Mutating a nanobody against a MaoC-like protein

The target is a MaoC-like domain-containing protein from Hyphomicrobiales: MSGAQTDLPVWVFDDFSPGQPLGNFAITLDDAHLDNWTAIYGERKSNESVPAGMLVAAMMEAYLNAAQPRPPGNIHASQKLVFGRSVKAGDKLEAQVSCLSKERRKERGWVTFGVVLSVEGQDVLNGEIRTIWAR

The starting nanobody, numbered sequentially along its chain: QVQLVESGGGLVQAGGSLRLSCAASGSISNFPYMGWYRQAPGKQREVVATSTGPSRTKYADSVKGRFTISRDNDKNTVDLQMNNLKPEDTADYYCRAVRIDWSGTEPDYWGQGTQVTVSS

Folding the sequences together gives this model.
């Protein structure tokens, strides 16, 4: 419900500090998630690795849960992805989100976030998400 | 799905203190937003305090300096310590949790509330 985010004090550029942890989130990619994916993109065998697209979606869920509520008008400018070990259905992913850096240039507030997805302490996906923060 | 259950409400004299507790059925570390809201008779529900990240809390001006929100990850609770209570703090108090789920929806979880009455 969009009204929920407008009722809370939003994260603004000045709230971020480079190196700051922003949260840890548990994400489970269960059979229901795989069934939804398969319904859209085609059948997969149950013993195959979770598709890279699902791992990116999990990264985005963790990223979107960090630094909430957000002001309207943030821009997702770019991202870098480095994939690690494979993931199977039922694996429990842990996502760690942090502020990697920030820089104000020409009145634009650039914030770079790091998201590390891991299973049992082994990296699955290291993501960097560069944004222009609206406020 | 998560369930939120508030406790600790009651009747208290002005100037007194109460501690509200919100127990979650799952790990509170999965909720970037936990907050306390209140609704007095005839008024709209308003935010009282929020916990929106490690060491990040915000308070309504009317309660700043008197109320403290805190998370206890071991007990899966979010508490609201209310000191120096005033009759205008009389309200139903509600716990809220917000998380963006896998589908991009923002599920909005509310407790059923606990009544606080501050007598003059």
């Amino acid at each position: 419900m969009s009204g929920a985010q407008t009722d809370l004090p939003v994260w603004v550029f000045d709230d971020f500090s480079p190196g700051q942890p922003l949260g840890n989130f548990a994400i489970t990619l269960d059979d229901a998630h795989l069934d939804n994916w398969t319904a859209i993109y085609g059948e997969r065998k149950s013993n195959e690795s979770v598709p890279a697209g699902m791992l990116v979606a999990a990264m985005m869920e963790a990223y979107l849960n960090a630094a909430q509520p957000r002001p309207p008008g943030n821009i997702h400018a770019s991202q870098k992805l480095v994939f690690g070990r494979s993931v199977k259905a039922g694996d429990k992913l842990e996502a760690q989100v942090s502020c990697l850096s920030k820089e104000r240039r020409k009145e634009r507030g650039w914030v770079t976030f790091g998201v590390v997805l891991s299973v049992e302490g082994q990296d699955v996906l290291n993501g960097e998400i560069r944004t222009i923060w609206a406020r | 799905q998560v369930q939120l259950v508030e406790s600790g409400g009651g009747l208290v004299q002005a100037g007194g203190s109460l501690r509200l507790s919100c127990a979650a059925s799952g790990s509170i570390s999965n909720f970037p937003y936990m907050g306390w809201y209140r609704q007095a008779p005839g008024k709209q529900r308003e935010v009282v305090a929020t916990s929106t990240g490690p060491s990040r809390t915000k308070y309504a001006d009317s309660v700043k300096g008197r109320f403290t929100i805190s998370r206890d990850n071991d007990k899966n609770t979010v508490d609201l310590q209310m000191n120096n209570l005033k009759p205008e703090d009389t309200a139903d108090y509600y716990c809220r949790a917000v998380r963006i789920d896998w589908s991009g929806t923002e599920p909005d979880y509310w407790g059923q509330g606990t009544q606080v009455t501050v007598s003059s």

Every structure and binding effect here is computed rather than measured.

We begin in the binder's CDR1, changing Asn30 to Pro and Pro32 to Ile. Asn30 hydrogen-bonds to the backbone of target Ala26, while Pro32 rests against target Phe25 and Asn65. The variant's predicted affinity comes out behind the starting design, which remains our baseline. No reliable pose emerges, perhaps because moving a proline reshapes the loop.

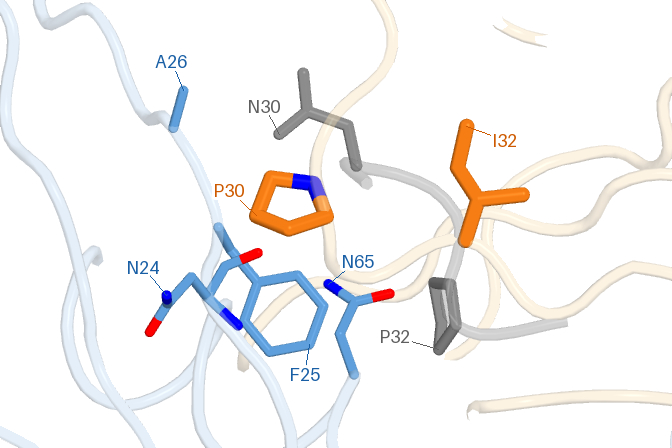
Asn30 to Pro and Pro32 to Ile, overlaid on the earlier pose near target Phe25, Ala26 and Asn65, with old side chains gray, new ones orange and target residues blue. The close-ups each come from a single predicted structure, whose polar contacts are dashed; only those that persist from model to model count as bonds in the text.

Next come Tyr33 to Phe and Pro54 to Ser. Tyr33 lies against target Leu8 and Pro69, and Pro54, in CDR2, against target Leu22. For predicted binding, the pair is harmful. The docking becomes uncertain, and we cannot separate the missing hydroxyl from the missing proline ring.

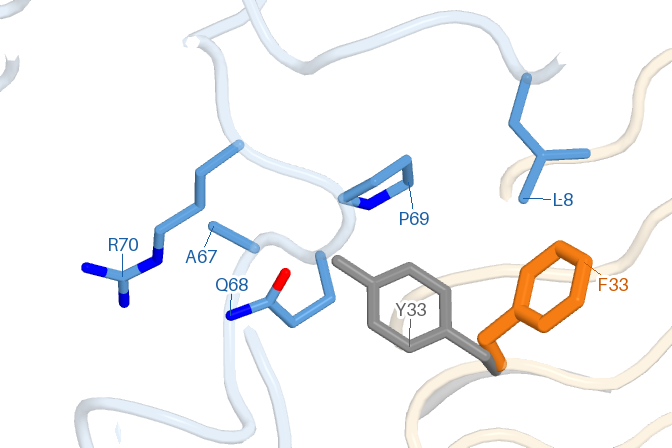
Tyr33 to Phe beside target Leu8 and Pro69.

Now take Trp102 to Ala, in CDR3. The tryptophan touches target Ile27, Leu29, His33, Met54, Ala57, Ala58 and Glu61, and its backbone hydrogen-bonds to Glu61. Relative to the baseline, the modelled interaction is stronger, so Ala102 carries forward. Alanine only grazes Glu61, but binder Arg56 gains a hydrogen bond to the target's Pro9 backbone, and binder Arg99 settles against target Asn65. The bulky ring may have kept the rest from seating well.

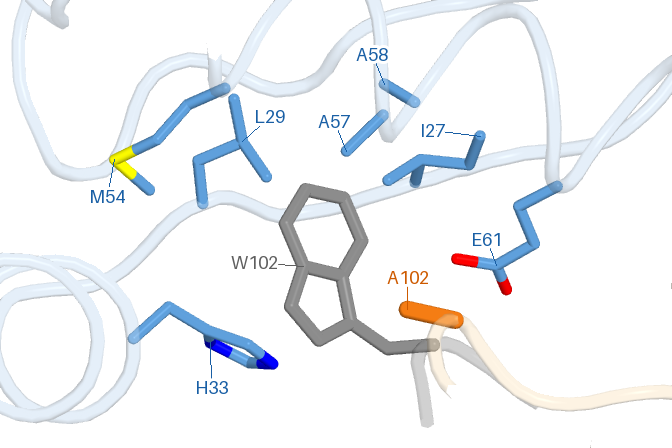
Trp102 to Ala among target Ile27, His33, Ala57 and Glu61.

Staying in CDR3, we change Ile100 to Ala and Ala102 to Phe. Ile100 contacts target Leu64 and Gln68, with a backbone hydrogen bond to Asn65, while Ala102 brushes Glu61. These mutations look very damaging to predicted binding. There is no dependable pose, and either lost hydrophobic contact or restored bulk could be responsible.

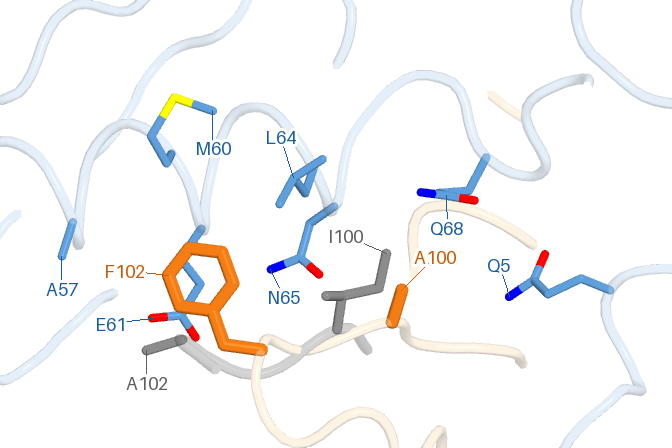
Ile100 to Ala and Ala102 to Phe near target Glu61, Leu64 and Asn65.

The next variant pairs Asn30 to Leu with Ile100 to Thr, altering the residues that meet target Ala26 and Leu64, respectively. Here, expected affinity falls sharply, and the binder cannot be placed with confidence. Leucine's side chain cannot hydrogen-bond, and threonine offers less nonpolar surface, so both are plausible causes.

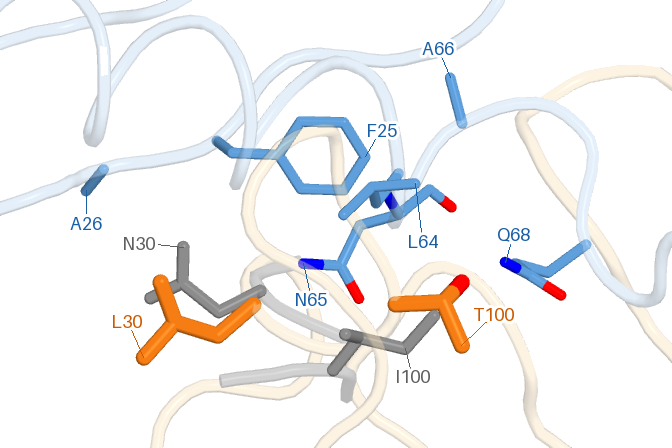
Asn30 to Leu and Ile100 to Thr, overlaid on the earlier pose near target Ala26 and Leu64.

Consider Asn30 to Asp alone, again at the hydrogen bond to target Ala26. Predicted affinity comes out behind the baseline. Aspartate holds no steady contact, probably because it cannot donate that bond. Binder Lys58 gains a salt bridge to target Asp15, but Pro54 leaves target Leu22 and Arg56 loses its bonds to the target backbone.

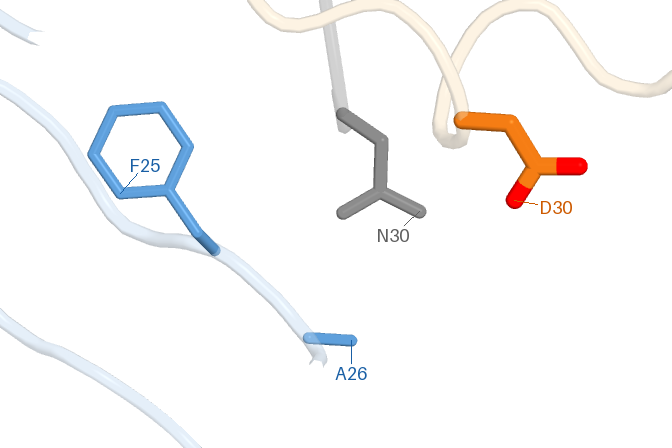
Asn30 to Asp beside target Phe25 and Ala26.

Now we change Arg56 to Trp and Glu106 to Ser. Arg56, in CDR2, bonds to the backbone of target Pro9 and Val10, leans on Trp11 and forms a salt bridge with Asp15. Glu106, in CDR3, just reaches target Gln68. For modelled binding, the combination is detrimental. The pose shifts, Ser106 has no lasting contact, and Trp56 keeps only the packing on Trp11. Losing arginine's polar network is a likely cost.

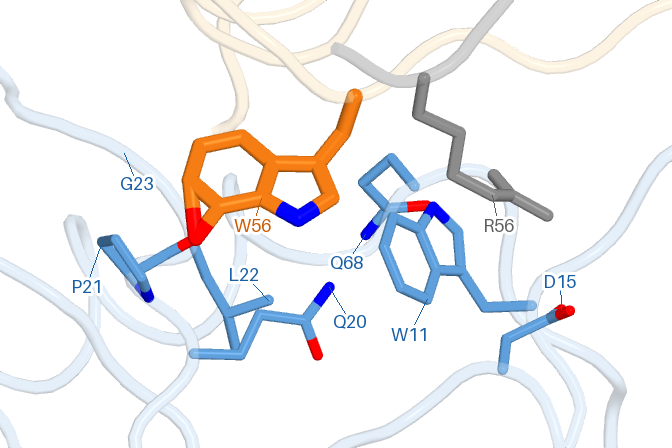
Arg56 to Trp near target Trp11 and Asp15.

Then come Ile28 to His in CDR1 and Ser51 to Thr in CDR2, where neither original residue steadily touches the target. The predicted interaction is stronger, and this pair joins the baseline. His28 lightly meets target Ala26 and Glu61, and Thr51 brushes Leu8. The pose shifts, moving binder Asn30 from target Ala26 to Asn24 and Phe25, and bringing Tyr33 onto target Ala4. That reseating may matter more than either light contact.

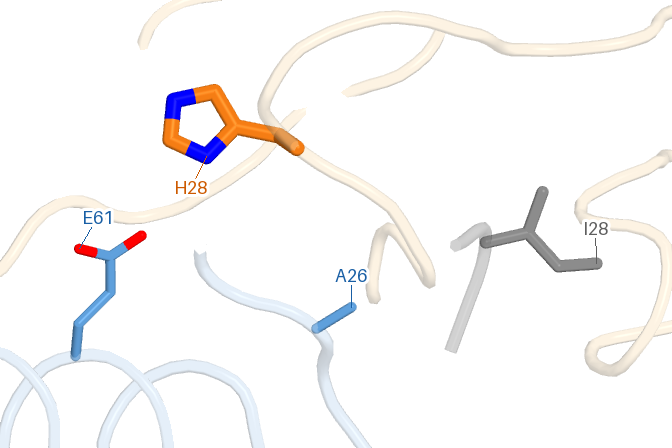
Ile28 to His near target Ala26 and Glu61, with the old binder overlaid on the new pose.

Back in CDR3, we try Val98 to Leu and Arg99 to Thr. Val98 skims target Ala4, while Arg99 forms a salt bridge with Glu61 and lies against Asn65. Together they seem to hurt predicted binding badly, leaving no trustworthy pose. Threonine may be too short to reach Glu61, though the leucine could also contribute.

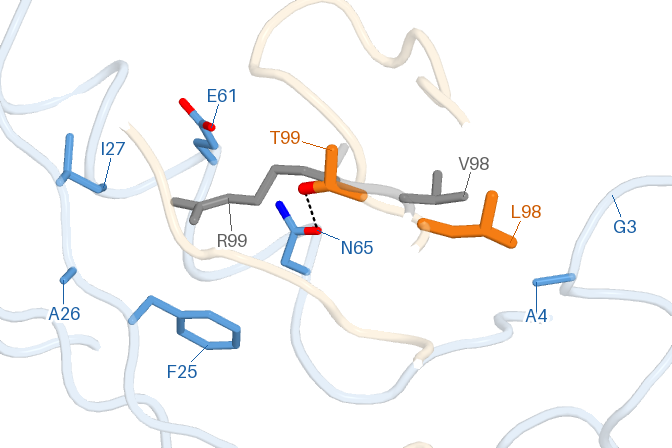
Val98 to Leu and Arg99 to Thr near target Ala4, Glu61 and Asn65.

Another variant combines Pro32 to Leu with Arg99 to Ser. Pro32 now sits against target Asn65 and Gln68, and Arg99 still pairs with Glu61. Expected affinity drops steeply, again without a convincing pose. A short residue at 99 is the common thread, although neither variant isolates it.

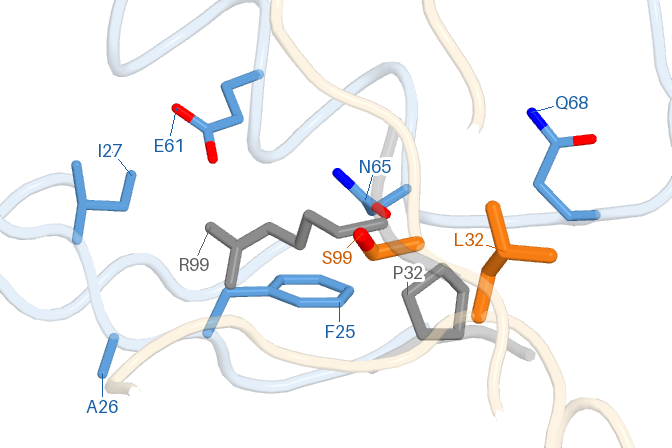
Pro32 to Leu and Arg99 to Ser near target Glu61, Asn65 and Gln68.

Next is Ile100 to Pro alone, at the contact with target Leu64, Asn65 and Gln68. Computed affinity comes out far behind the baseline, and the pose is unresolved. Proline constrains the backbone, lacks an amide hydrogen and has less reach, so it could disturb both the hydrogen bond and the packing.

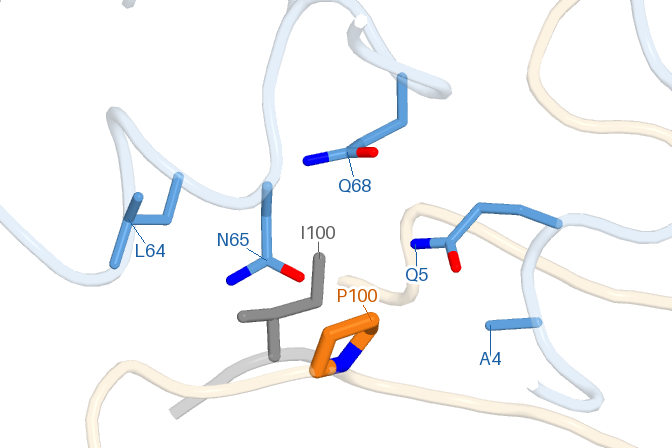
Ile100 to Pro, overlaid on the earlier pose near target Leu64, Asn65 and Gln68.

We now revert His28 to Ile and change Thr52 to Ile. His28 grazes target Ala26 and Glu61. Thr52, in CDR2, touches target Leu8, Gln68 and Pro69 and hydrogen-bonds to the Gln68 backbone. For predicted binding, this is unfavorable. The binder docks differently, with Ile28 out of steady contact and Ile52 on target Pro9 and Trp11. The threonine hydroxyl may have helped fix the orientation.

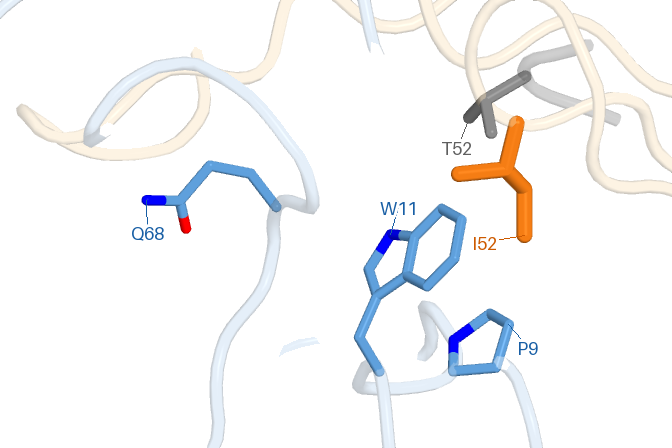
Thr52 to Ile near target Pro9, Trp11 and Gln68, with the old binder overlaid on the new pose.

Take Pro32 to Val, where the ring meets target Asn65 and Gln68. Relative to the baseline, the modelled interaction is weaker. Valine keeps both contacts and adds a backbone bond to Asn65, and binder Ser27 and Ser29 gain bonds too. However, binder Asn30 loses its bond to target Asn24, and Tyr33 leaves Gln68. The contacts give no clear explanation, but proline's rigidity may matter.

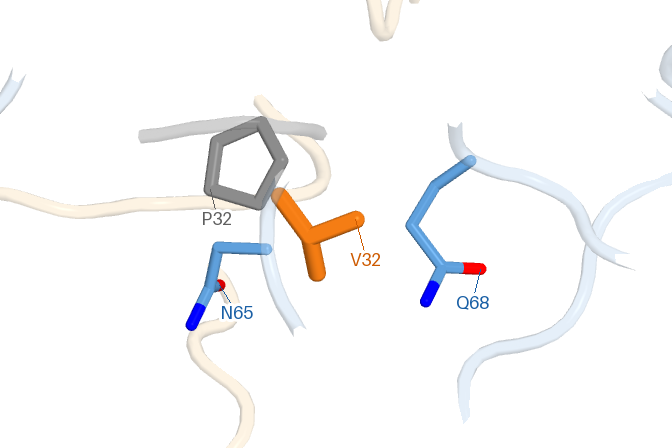
Pro32 to Val beside target Asn65 and Gln68.

Now for Asn30 to Gly with Val98 to Met. Asn30 lies on target Asn24 and Phe25, bonding to the Asn24 backbone, while Val98 skims Ala4. The pair appears to help predicted binding and becomes the baseline. Gly30 makes only faint contact and Met98 nothing steady. Yet binder Ser27 and Ser29 form backbone-to-backbone bonds with target Thr28 and Ala26, and His28 meets target Ile27. Glycine's flexibility may let CDR1 line up along this strand.

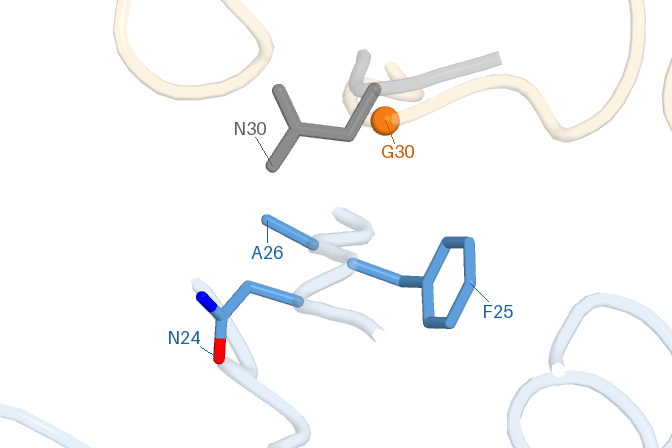
Asn30 to Gly beside target Asn24, Phe25 and Ala26.

We follow with Ser27 to Asn and Arg99 to Trp. Ser27 pairs with the backbone of target Thr28, and Arg99 bridges to Glu61. Predicted affinity is roughly preserved, and the baseline stays. Asn27 keeps the pairing and adds a bond to target Asp30. Trp99 hydrogen-bonds to Glu61 and touches target Phe25, Ile27 and Asn65, while binder His28 loses Ile27. A large hydrogen-bond donor can apparently stand in for the charge.

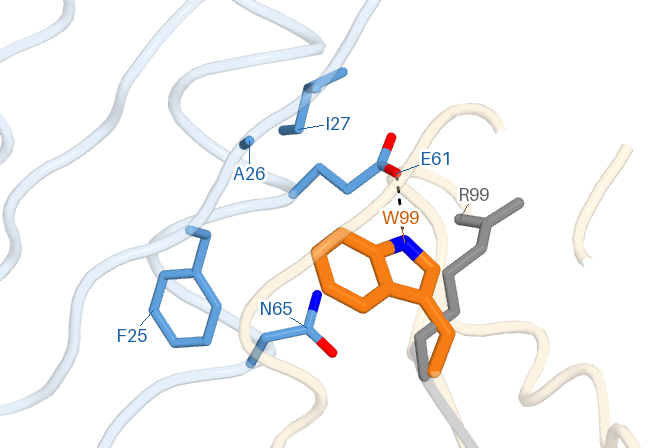
Arg99 to Trp among target Phe25, Ile27, Glu61 and Asn65.

Next we return Met98 to Val and change Pro107 to Leu, two CDR3 positions without steady target contact. Expected affinity comes out ahead, and both mutations carry forward. Val98 grazes target Ala4, and Leu107 still has no regular partner. The contacts do not explain the gain, which might reflect loop shape.

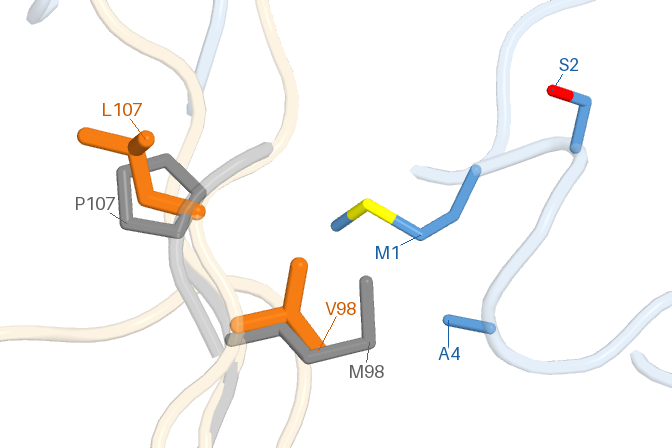
Met98 to Val and Pro107 to Leu near target Met1, Ser2 and Ala4.

Then we have Gly30 to Tyr and Ala102 to Val. Gly30 brushes target Asn24 and Phe25, and Ala102 now rests on Ala57. For predicted binding, the pair is very harmful. Tyr30 lies on Phe25 and Val102 still meets Ala57, but binder His28 loses target Ile27 and Ile100 loses Leu64. Added bulk at either site may displace its neighbors.

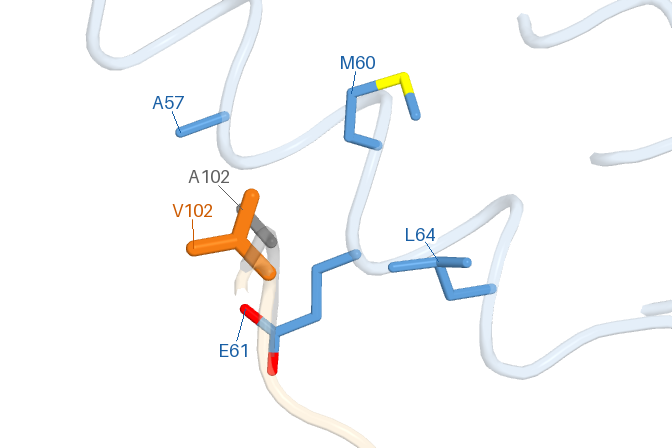
Ala102 to Val near target Ala57, Glu61 and Leu64.

Consider Ser27 to Asn with Tyr33 to Ser. Ser27 pairs with target Thr28, and Tyr33 covers Ala4. The modelled interaction is weaker than the baseline's. Asn27 keeps its pairing and reaches target Asp30 and His33, but Ser33 scarcely meets Ala4. Binder Thr52 and Arg56 lose packing on target Pro69 and Pro9, and Lys58 loses a salt bridge to Asp7. Since Asn27 was tolerated alongside Trp99, the missing tyrosine is the likelier cause.

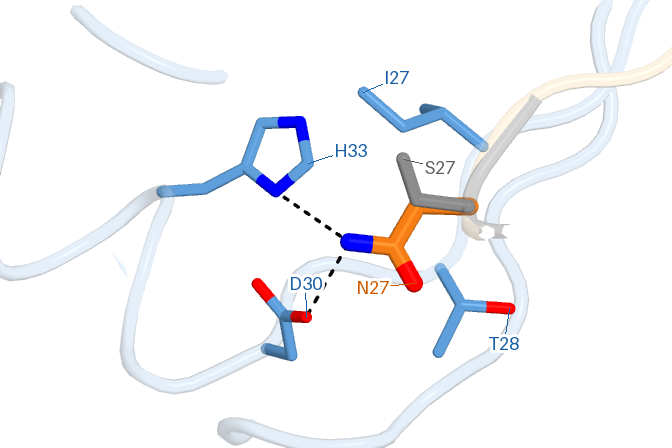
Ser27 to Asn near target Thr28, Asp30 and His33.

The best design therefore carries Ile28 to His, Asn30 to Gly, Ser51 to Thr, Trp102 to Ala and Pro107 to Leu. It has a confidently modelled interface and is predicted to bind far better than the start.

Its sequence is: QVQLVESGGGLVQAGGSLRLSCAASGSHSGFPYMGWYRQAPGKQREVVATTTGPSRTKYADSVKGRFTISRDNDKNTVDLQMNNLKPEDTADYYCRAVRIDASGTELDYWGQGTQVTVSS

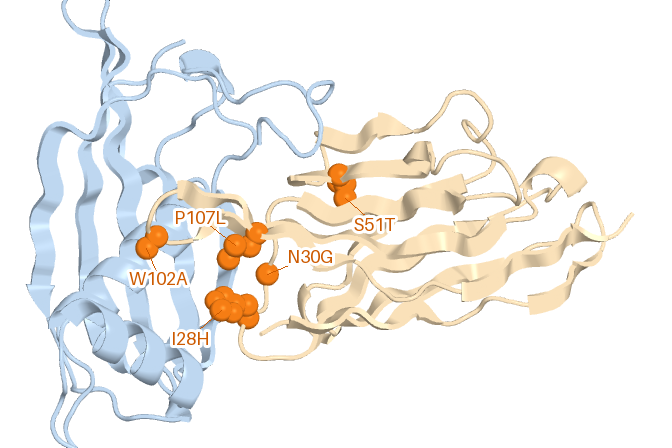
The final complex, with the target pale blue, the binder pale orange and side chains that differ from the start as orange spheres.

So what does this target want? Along its strand from Ala26 to Thr28, the predictions favor backbone pairing with binder residues 27 and 29, apparently helped by glycine at 30 and proline at 32. Histidine at 28 suits target Ile27 and Glu61. At the target's helical face, they favor a long hydrogen-bond donor at 99 for Glu61, isoleucine at 100 for Leu64 and Asn65, and a small alanine at 102 against Ala57.

Elsewhere, they favor tyrosine at 33 over target Ala4 and threonine at 52 for the Gln68 backbone. Arg56 and Lys58 complement target Asp15 and Asp7, and Glu106 bonds to the target's Gly3 backbone.

The predictions argue against proline at 100, valine at 32, and aspartate at 30. With less certainty, since those mutations mostly came in pairs, they also discourage bulk at 30 and 102, short residues at 99, and hydrophobic replacements at 52 and 56. A residue that touches more of this target does not necessarily improve predicted binding.